# Mutations in an antibody Fv modelled against an XRE-family regulator

The starting design was an antibody Fv set against the helices of a transcriptional regulator with an XRE-family HTH domain, from Amycolatopsis.

Target sequence: MHEATPELGAALRAARKNAHWGVRELARRVGVHPAVISSWELGHRTPKPLDVAGILGALGVVGEQRQWILRMALTADLDRSLPGG

Starting design: VH: DVQLQESGPSLVKPSQTLSLTCSVTGDSSNILGWSWIRKFPGNRLEYMGYVYTDGKTNYNPSLKSRISITRDTSKNQYYLDLNSVTTEDTATYYCANFFLSYWGQGTLVTVSA VL: DIVLTQSPATLSVTPGNSVSLSCRASQSVGLFLHWYQQKSHESPRLLIKYASERASGIPSRFRGRGRGTRFRLSINSVETEDFGMYFCQQSRRTPFTFGGGTKLEIK

A model of the two together, with the target as the first chain:
């Protein structure tokens, strides 16, 4: 069964849209192909915590929203790293 | 800082739709989404669902066929519609930001014939 | 759904004494466990986020600990203003859920 990260992806998309950025502009800023951004937002791939931190920095996300999104990213990364996963 | 205030009817008849408005004032520019929570008699809290600023929603499955959460960003307002209510829907309804660090004052809605 | 079980249901304490409240999750929520206080006729107030981090403006007598499925909220030297309901809430998986609450009352 595929591991899904729908809440992390949804939060990233909401952050991007709230900042009024397009997928292509964000992809250019963080140095990935636009399809990678889309895949992260849809939960098809799980971004690494550093990718998430970069996205949030580019979008100007601070405070409680940043903390929650980063903690989701860290949890998803740990789940991916654990034995039996 | 952000302030939230619920508004709507305090009495709704069974089978009708409960409709509430959350009005948001203050600096909400860094808030990504909004939630509705209700508290039943007896102090039980239920997270009803949320809407992101881009319109995407996530609803509690127990309410999925009856609940709608929508927004009007031009008015900085967020709405709850709960269809086909019964007396079991009597509760105090709260709006909050997604992370529940800002809460409205709450509004008691009684469902009674 | 992740069920959060709080105990005790009611906790009677004399002001000045310390108490500890328990929240147990039916499956791991990692650190995504938050604590709220609700006094009569008020909205809930966020006390502790992510198991142990005090929210802005929360006095240091409130302390949270735990990870996974077992969490505690401690209140050192309870003050009269602390009486009311305390709820835990998880944000690890939708639907987000609350515990049934612990009522803190004067002994």
């Amino acid at each position: 069964m595929h591991e899904a990260t729908p809440e992390l992806g949804a939060a990233l998309r909401a952050a991007r849209k709230n900042a009024h950025w397009g997928v292509r502009e964000l992809a250019r800023r963080v140095g990935v192909h636009p399809a990678v951004i889309s895949s992260w937002e849809l939960g098809h791939r799980t971004p690494k915590p550093l990718d998430v931190a970069g996205i949030l920095g580019a979008l100007g996300v601070v405070g409680e929203q940043r903390q929650w999104i980063l903690r989701m990213a860290l949890t998803a990364d740990l789940d991916r790293s654990l034995p039996g996963g | 800082d952000v302030q939230l205030q619920e508004s709507g009817p305090s009495l709704v008849k069974p089978s009708q739709t409960l409709s509430l408005t959350c009005s948001v004032t203050g600096d909400s520019s860094n808030i990504l989404g909004w939630s509705w929570i209700r508290k039943f008699p007896g102090n039980r809290l239920e997270y009803m669902g949320y809407v992101y600023t881009d319109g995407k929603t996530n609803y509690n499955p127990s309410l999925k066929s009856r609940i709608s959460i929508t927004r009007d960003t031009s008015k900085n307002q967020y709405y709850l519609d709960l269809n086909s209510v019964t007396t079991e829907d009597t509760a105090t309804y709260y709006c909050a930001n997604f992370f529940l660090s800002y809460w409205g004052q709450g509004t008691l809605v009684t469902v009674s014939a | 759904d992740i069920v959060l079980t709080q105990s005790p249901a009611t906790l009677s304490v004399t002001p000045g004494n310390s108490v500890s409240l328990s929240c147990r999750a039916s499956q791991s929520v990692g650190l995504f466990l938050h604590w709220y206080q609700q006094k009569s006729h008020e909205s809930p107030r966020l006390l502790i986020k992510y198991a142990s981090e005090r929210a802005s403006g929360i006095p240091s007598r409130f302390r949270g600990r735990g990870r996974g499925t077992r969490f505690r909220l401690s209140i050192n030297s309870v003050e009269t203003e602390d009486f009311g309901m305390y709820f835990c809430q998880q944000s690890r998986r939708t639907p987000f859920t609350f515990g049934g609450g612990t009522k803190l009352e004067i002994k």

Binding outcomes were judged from predicted structures, so both are computed, not measured. Numbering runs sequentially along each chain, without an antibody numbering scheme.

Heavy-chain CDR-H1 and CDR-H2 lay against target A10 to N18, while CDR-H3 met target E64, Q65 and W68. The light chain covered target Q67 to D79 and also reached E7. Each mutant was compared with the template, the best design up to that point.

## Light-chain R92S

R92S was predicted to impair binding severely. In CDR-L3, R92 had packed against target T75 and formed a salt bridge with D79. The mutant could not be placed confidently, perhaps because serine offers neither the reach nor the charge.

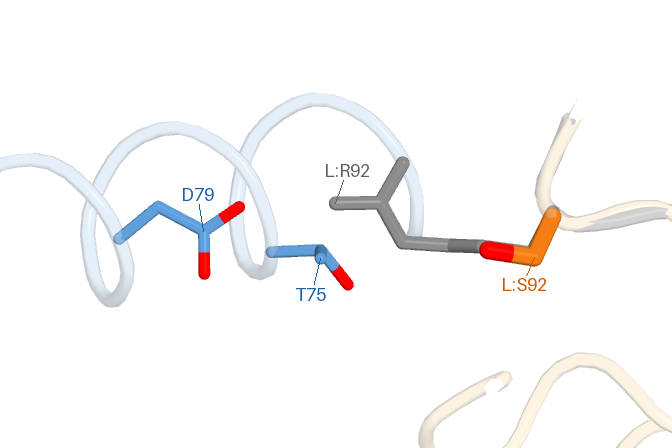
Light-chain R92S, laid onto the template's pose near target T75 and D79, with the old side chain gray, the new one orange and target residues blue. Here and below, any dashes link polar atoms that lie close in one sampled model; the text goes by what most predictions agree on, which may be fewer bonds.

## Heavy-chain D54L and light-chain T94P

The predicted effect of this pair was negative. Leucine in CDR-H2 kept contact with target K17 but lost A14 and the salt bridge to R13. Proline in CDR-L3 gave up a hydrogen bond to target E7. The pose shifted, and either polar loss may have contributed.

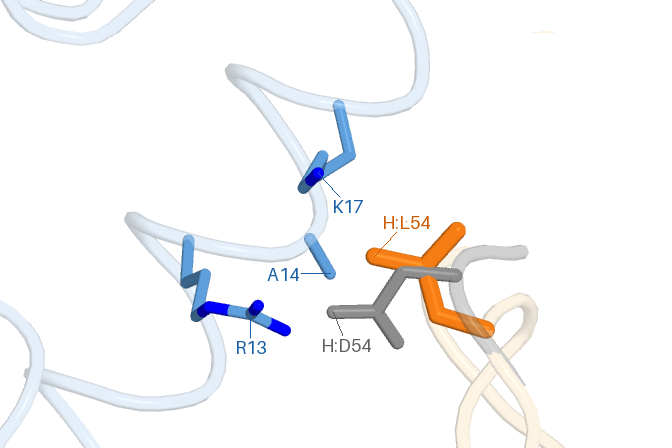
Heavy-chain D54L beside target R13, A14 and K17.

## Heavy-chain I31S

I31S was predicted to improve binding, and the mutant became the template. Both residues only grazed target Q65 from CDR-H1, so the benefit was probably indirect. Heavy-chain L32 traded target A15 and N18 for A11, and heavy-chain N97 gained a hydrogen bond to target E64.

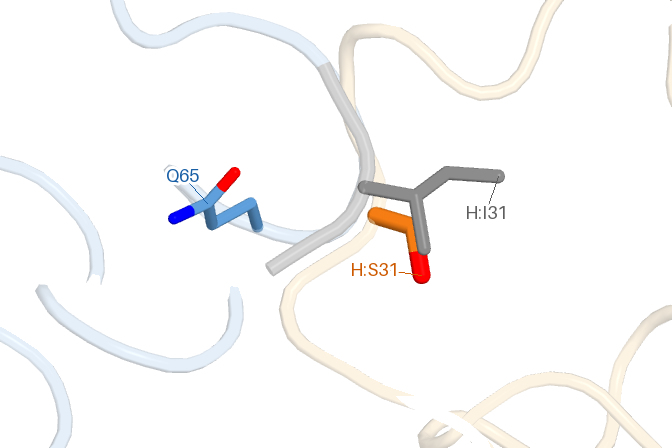
Heavy-chain I31S beside target Q65.

## Heavy-chain F98W

F98W had a strongly negative predicted effect. Phenylalanine in CDR-H3 had packed on target W68, and the larger tryptophan added A11, I69 and M72. Neighbouring contacts rearranged, and heavy-chain N97 lost its bond to target E64, but these changes did not clearly explain so large a penalty.

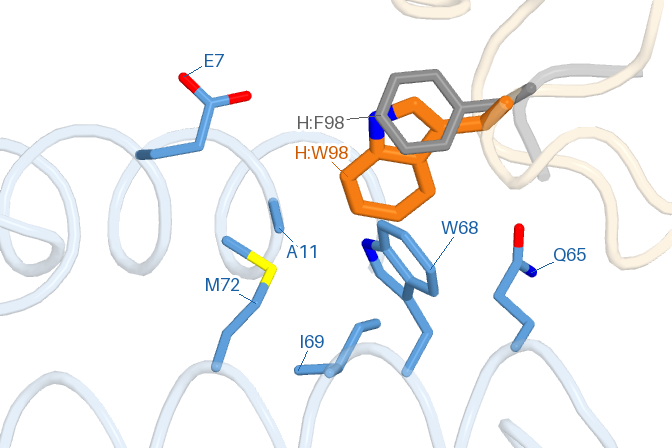
Heavy-chain F98W among target E7, A11, Q65, W68, I69 and M72.

## Heavy-chain K56R, F98P and S101G with light-chain R92Y

Together these mutations were predicted to impair binding greatly. The original residues had contacted target A10, W68, E64 and the T75/D79 pair, respectively. No reliable pose emerged. Removing an aromatic contact, a hydrogen bond and a salt bridge at once may have left too little support.

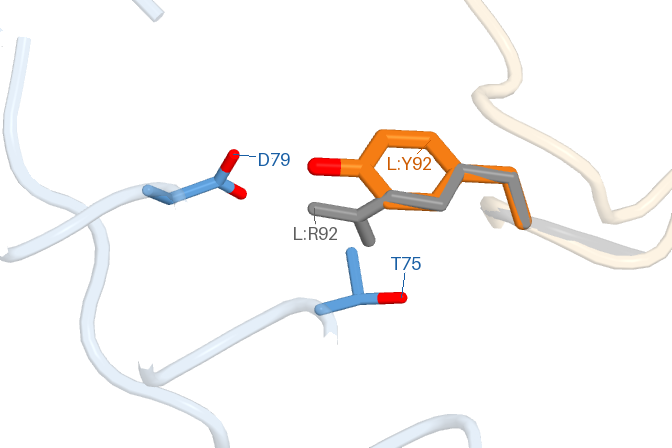
Light-chain R92Y, laid onto the template's pose near target T75 and D79.

## Heavy-chain D54T and F98W with light-chain R93V and F96W

The predicted effect was positive, and all four mutations entered the template. Heavy-chain T54 kept target A14 and K17 without the R13 salt bridge. Heavy-chain W98 hydrogen-bonded to target Q65 and packed on W68, I69 and M72. In CDR-L3, V93 exchanged a salt bridge to target E3 for packing on M1 and H2, while W96 retained target W68. Since F98W alone had been unfavorable, its value apparently depended on its surroundings, and no single mutation could be credited.

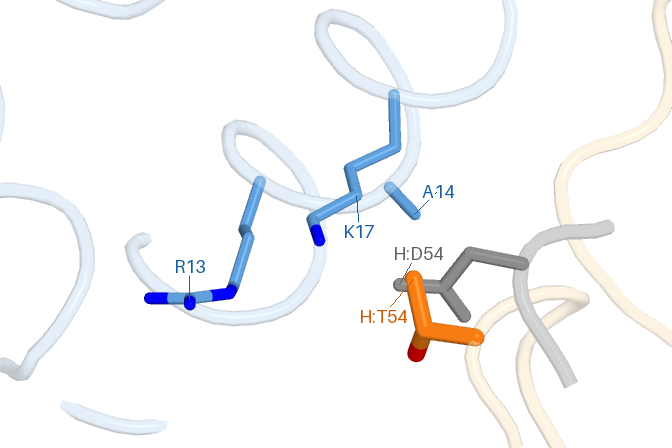
Heavy-chain D54T beside target R13, A14 and K17.

## Heavy-chain Y52L and W98D

This mutant was predicted to impair binding sharply. In CDR-H2, Y52 had hydrogen-bonded to target E7 and covered A10, A11 and A14, whereas leucine kept only A10. Aspartate at 98 merely brushed target Q65 and probably suited the hydrophobic patch around W68 poorly.

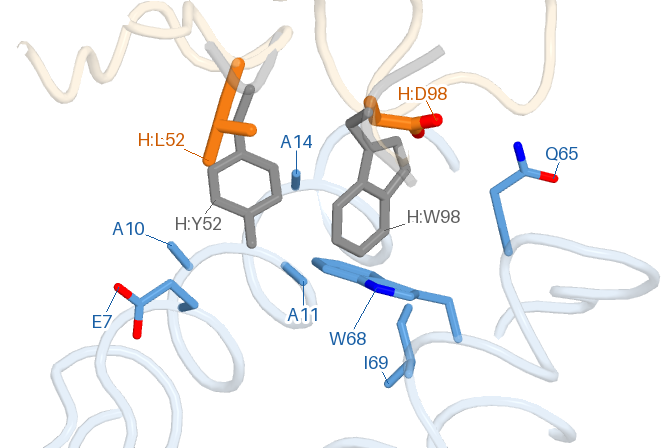
Heavy-chain Y52L and W98D with target E7, A10, A11, A14, Q65, W68 and I69.

## Heavy-chain W98P and light-chain V93R

A large negative effect was predicted. Proline made no lasting contact where tryptophan had met target Q65, W68, I69 and M72, and it may also have constrained CDR-H3. The restored light-chain arginine left target M1 and H2 and hardly reached D79.

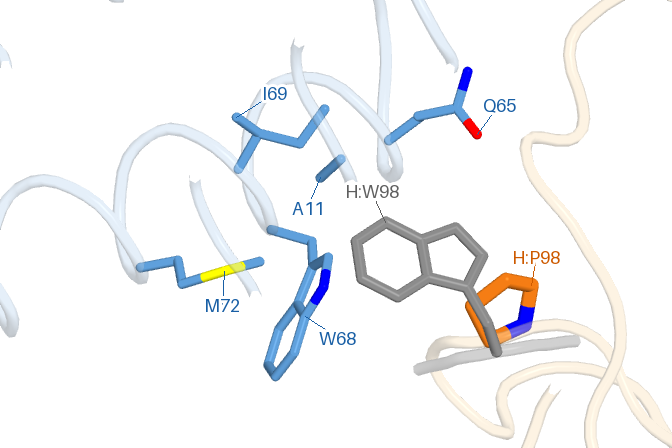
Heavy-chain W98P with target A11, Q65, W68, I69 and M72.

## Heavy-chain T54I, F99M and S101D with light-chain Y50N

This combination was predicted to impair binding heavily, and its pose was uncertain. Heavy-chain T54 had touched target A14 and K17, while heavy-chain F99 and light-chain Y50 had flanked target W68. Both rings were removed, and aspartate replaced the serine bonded to target E64, plausibly introducing repulsion.

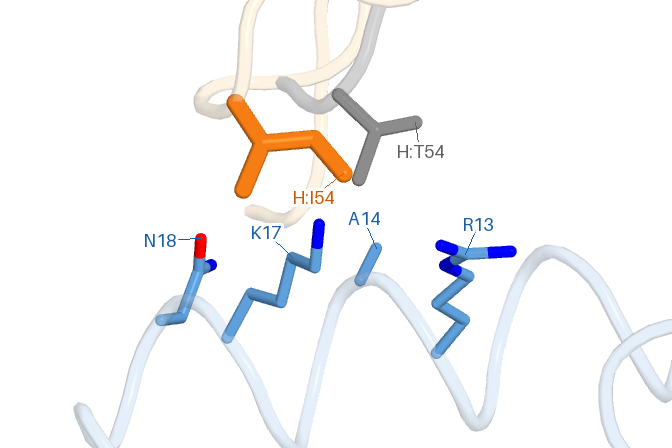
Heavy-chain T54I with target R13, A14, K17 and N18.

## Heavy-chain L32G

For L32G alone, the predicted effect was strongly negative. This CDR-H1 leucine had packed on target A14, A15, N18 and Q65, with a backbone hydrogen bond to Q65. Glycine held none of these steadily and the pose moved, suggesting that leucine seated the loop between two helices.

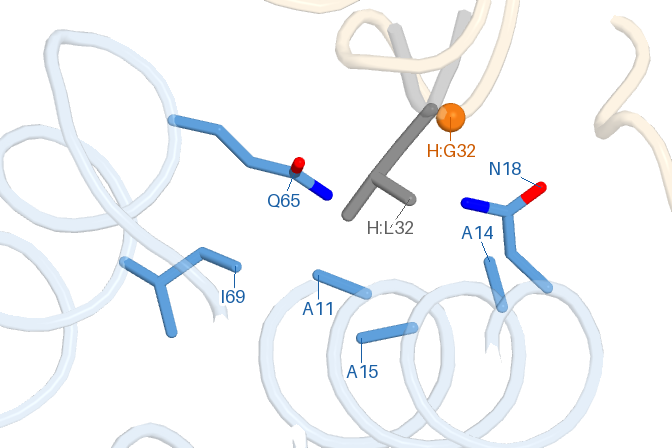
Heavy-chain L32G with target A11, A14, A15, N18, Q65 and I69.

## Heavy-chain N58D and S101D with light-chain E53L and T94D

These mutations were predicted to impair binding severely and yielded no dependable pose. Heavy-chain N58 and S101 had hydrogen-bonded to target E7 and E64, so aspartates there probably faced like charges. Leucine could not reproduce the bonds from light-chain E53 to target Q67 and R71. Light-chain T94 had only skimmed target M1.

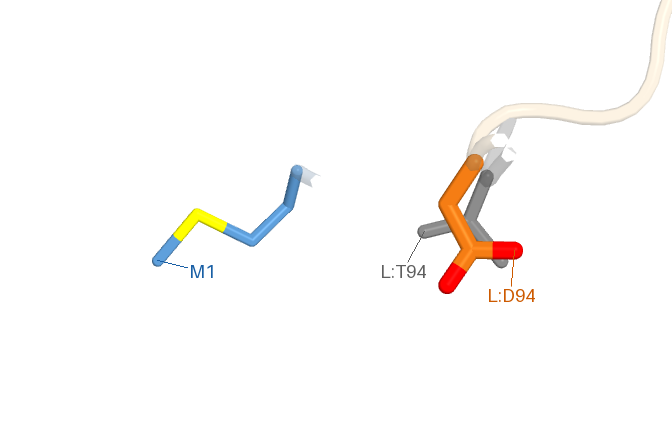
Light-chain T94D, laid onto the template's pose near target M1.

## Light-chain R92Q

The predicted effect of R92Q was probably negative. Glutamine lost the salt bridge to target D79 and scarcely touched T75, consistent with a preference for a long, positively charged side chain.

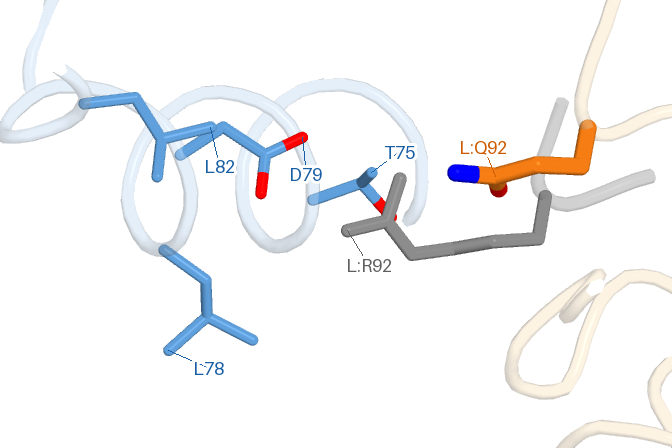
Light-chain R92Q with target T75, L78, D79 and L82.

## Heavy-chain S101G

S101G was predicted to impair binding. The CDR-H3 serine had hydrogen-bonded to target E64, whereas glycine kept no stable contact. The missing hydroxyl was the likely cause, although added loop flexibility could also have mattered.

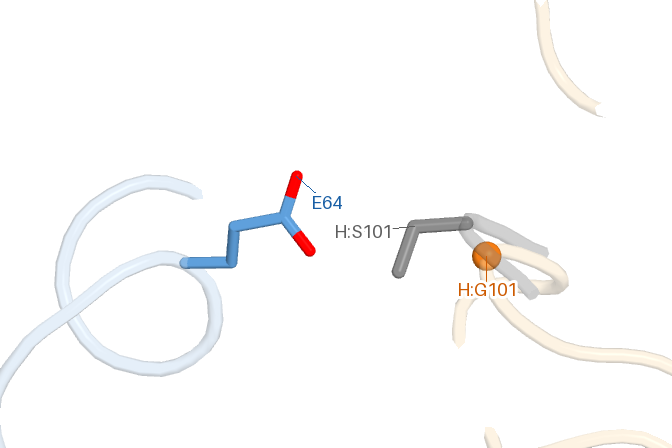
Heavy-chain S101G beside target E64.

## Heavy-chain Y50K and F99I

This pair was predicted to improve binding and was carried into the template. Lysine in CDR-H2 replaced a hydrogen bond to target E7 with a salt bridge. Isoleucine preserved the packing on target E64, Q65 and W68, so that contact needed no ring. The charge pair was a plausible source of the gain, but neither mutation was tested alone.

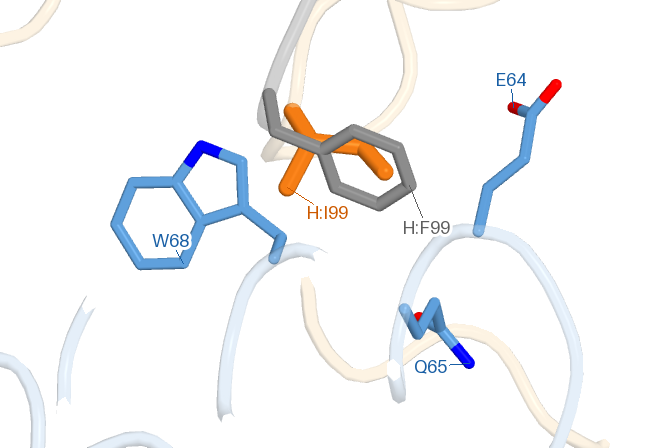
Heavy-chain F99I with target E64, Q65 and W68.

## Heavy-chain N30D and Y52L with light-chain Y50F and R92N

The combined predicted effect was negative. Heavy-chain D30 kept the backbone bond to target Q65, but heavy-chain L52 again retained only target A10. Light-chain F50 held target W68 and R71 while losing Q67, and light-chain N92 lost target T75 and D79. The penalty could have come from any of these losses.

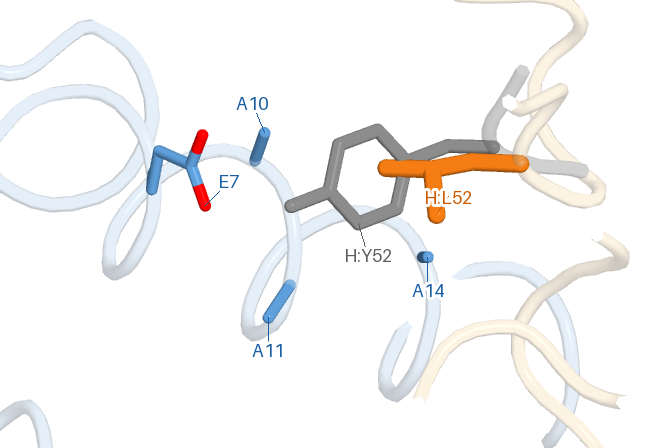
Heavy-chain Y52L with target E7, A10, A11 and A14.

## Heavy-chain W98V

W98V was predicted to leave binding essentially unchanged, and the template was kept. Valine retained target W68 but lost A11, I69 and the hydrogen bond to Q65. Heavy-chain L32 and Y52 picked up target I69 and W68, respectively, which may have compensated.

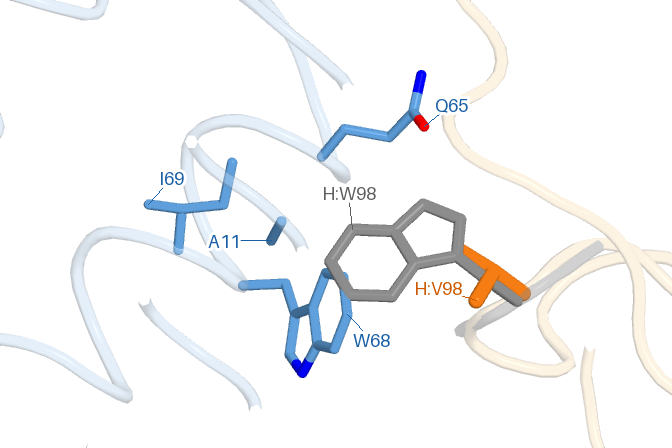
Heavy-chain W98V with target A11, Q65, W68 and I69.

## Final design and target preferences

The best design carried heavy-chain I31S, Y50K, D54T, F98W and F99I with light-chain R93V and F96W. Its modelled interface was confident, and its predicted binding was far better than the starting design's.

Final design: VH: DVQLQESGPSLVKPSQTLSLTCSVTGDSSNSLGWSWIRKFPGNRLEYMGKVYTTGKTNYNPSLKSRISITRDTSKNQYYLDLNSVTTEDTATYYCANWILSYWGQGTLVTVSA VL: DIVLTQSPATLSVTPGNSVSLSCRASQSVGLFLHWYQQKSHESPRLLIKYASERASGIPSRFRGRGRGTRFRLSINSVETEDFGMYFCQQSRVTPWTFGGGTKLEIK

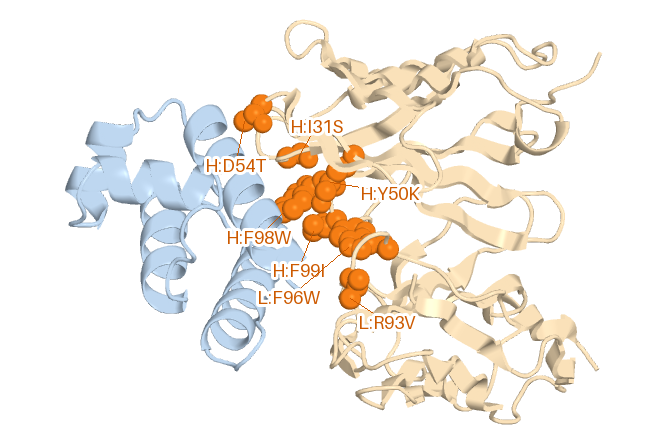
The final complex, with the target pale blue, the binder pale orange and side chains that differ from the start as orange spheres.

The predictions favored a hydrophobic center, with leucine at heavy-chain 32 against target A11, A14 and A15, and nonpolar residues at heavy-chain 98 and 99 against target W68. Bulk alone did not help, since tryptophan at 98 depended on context and valine ultimately matched it.

Around this center, they favored partners for the target's acidic residues: light-chain arginine 92 for D79, heavy-chain serine 101 for E64 and, on evidence from combined mutations, heavy-chain lysine 50, tyrosine 52 and asparagine 58 for E7. Light-chain Y50 and E53 stayed against target Q67 and R71, although neither was tested alone.

The predictions argued against glycine at heavy-chain 32 or 101 and against neutralizing light-chain 92. Less directly, they disfavored proline or aspartate at heavy-chain 98, leucine at heavy-chain 52, and acidic side chains facing target E7 or E64.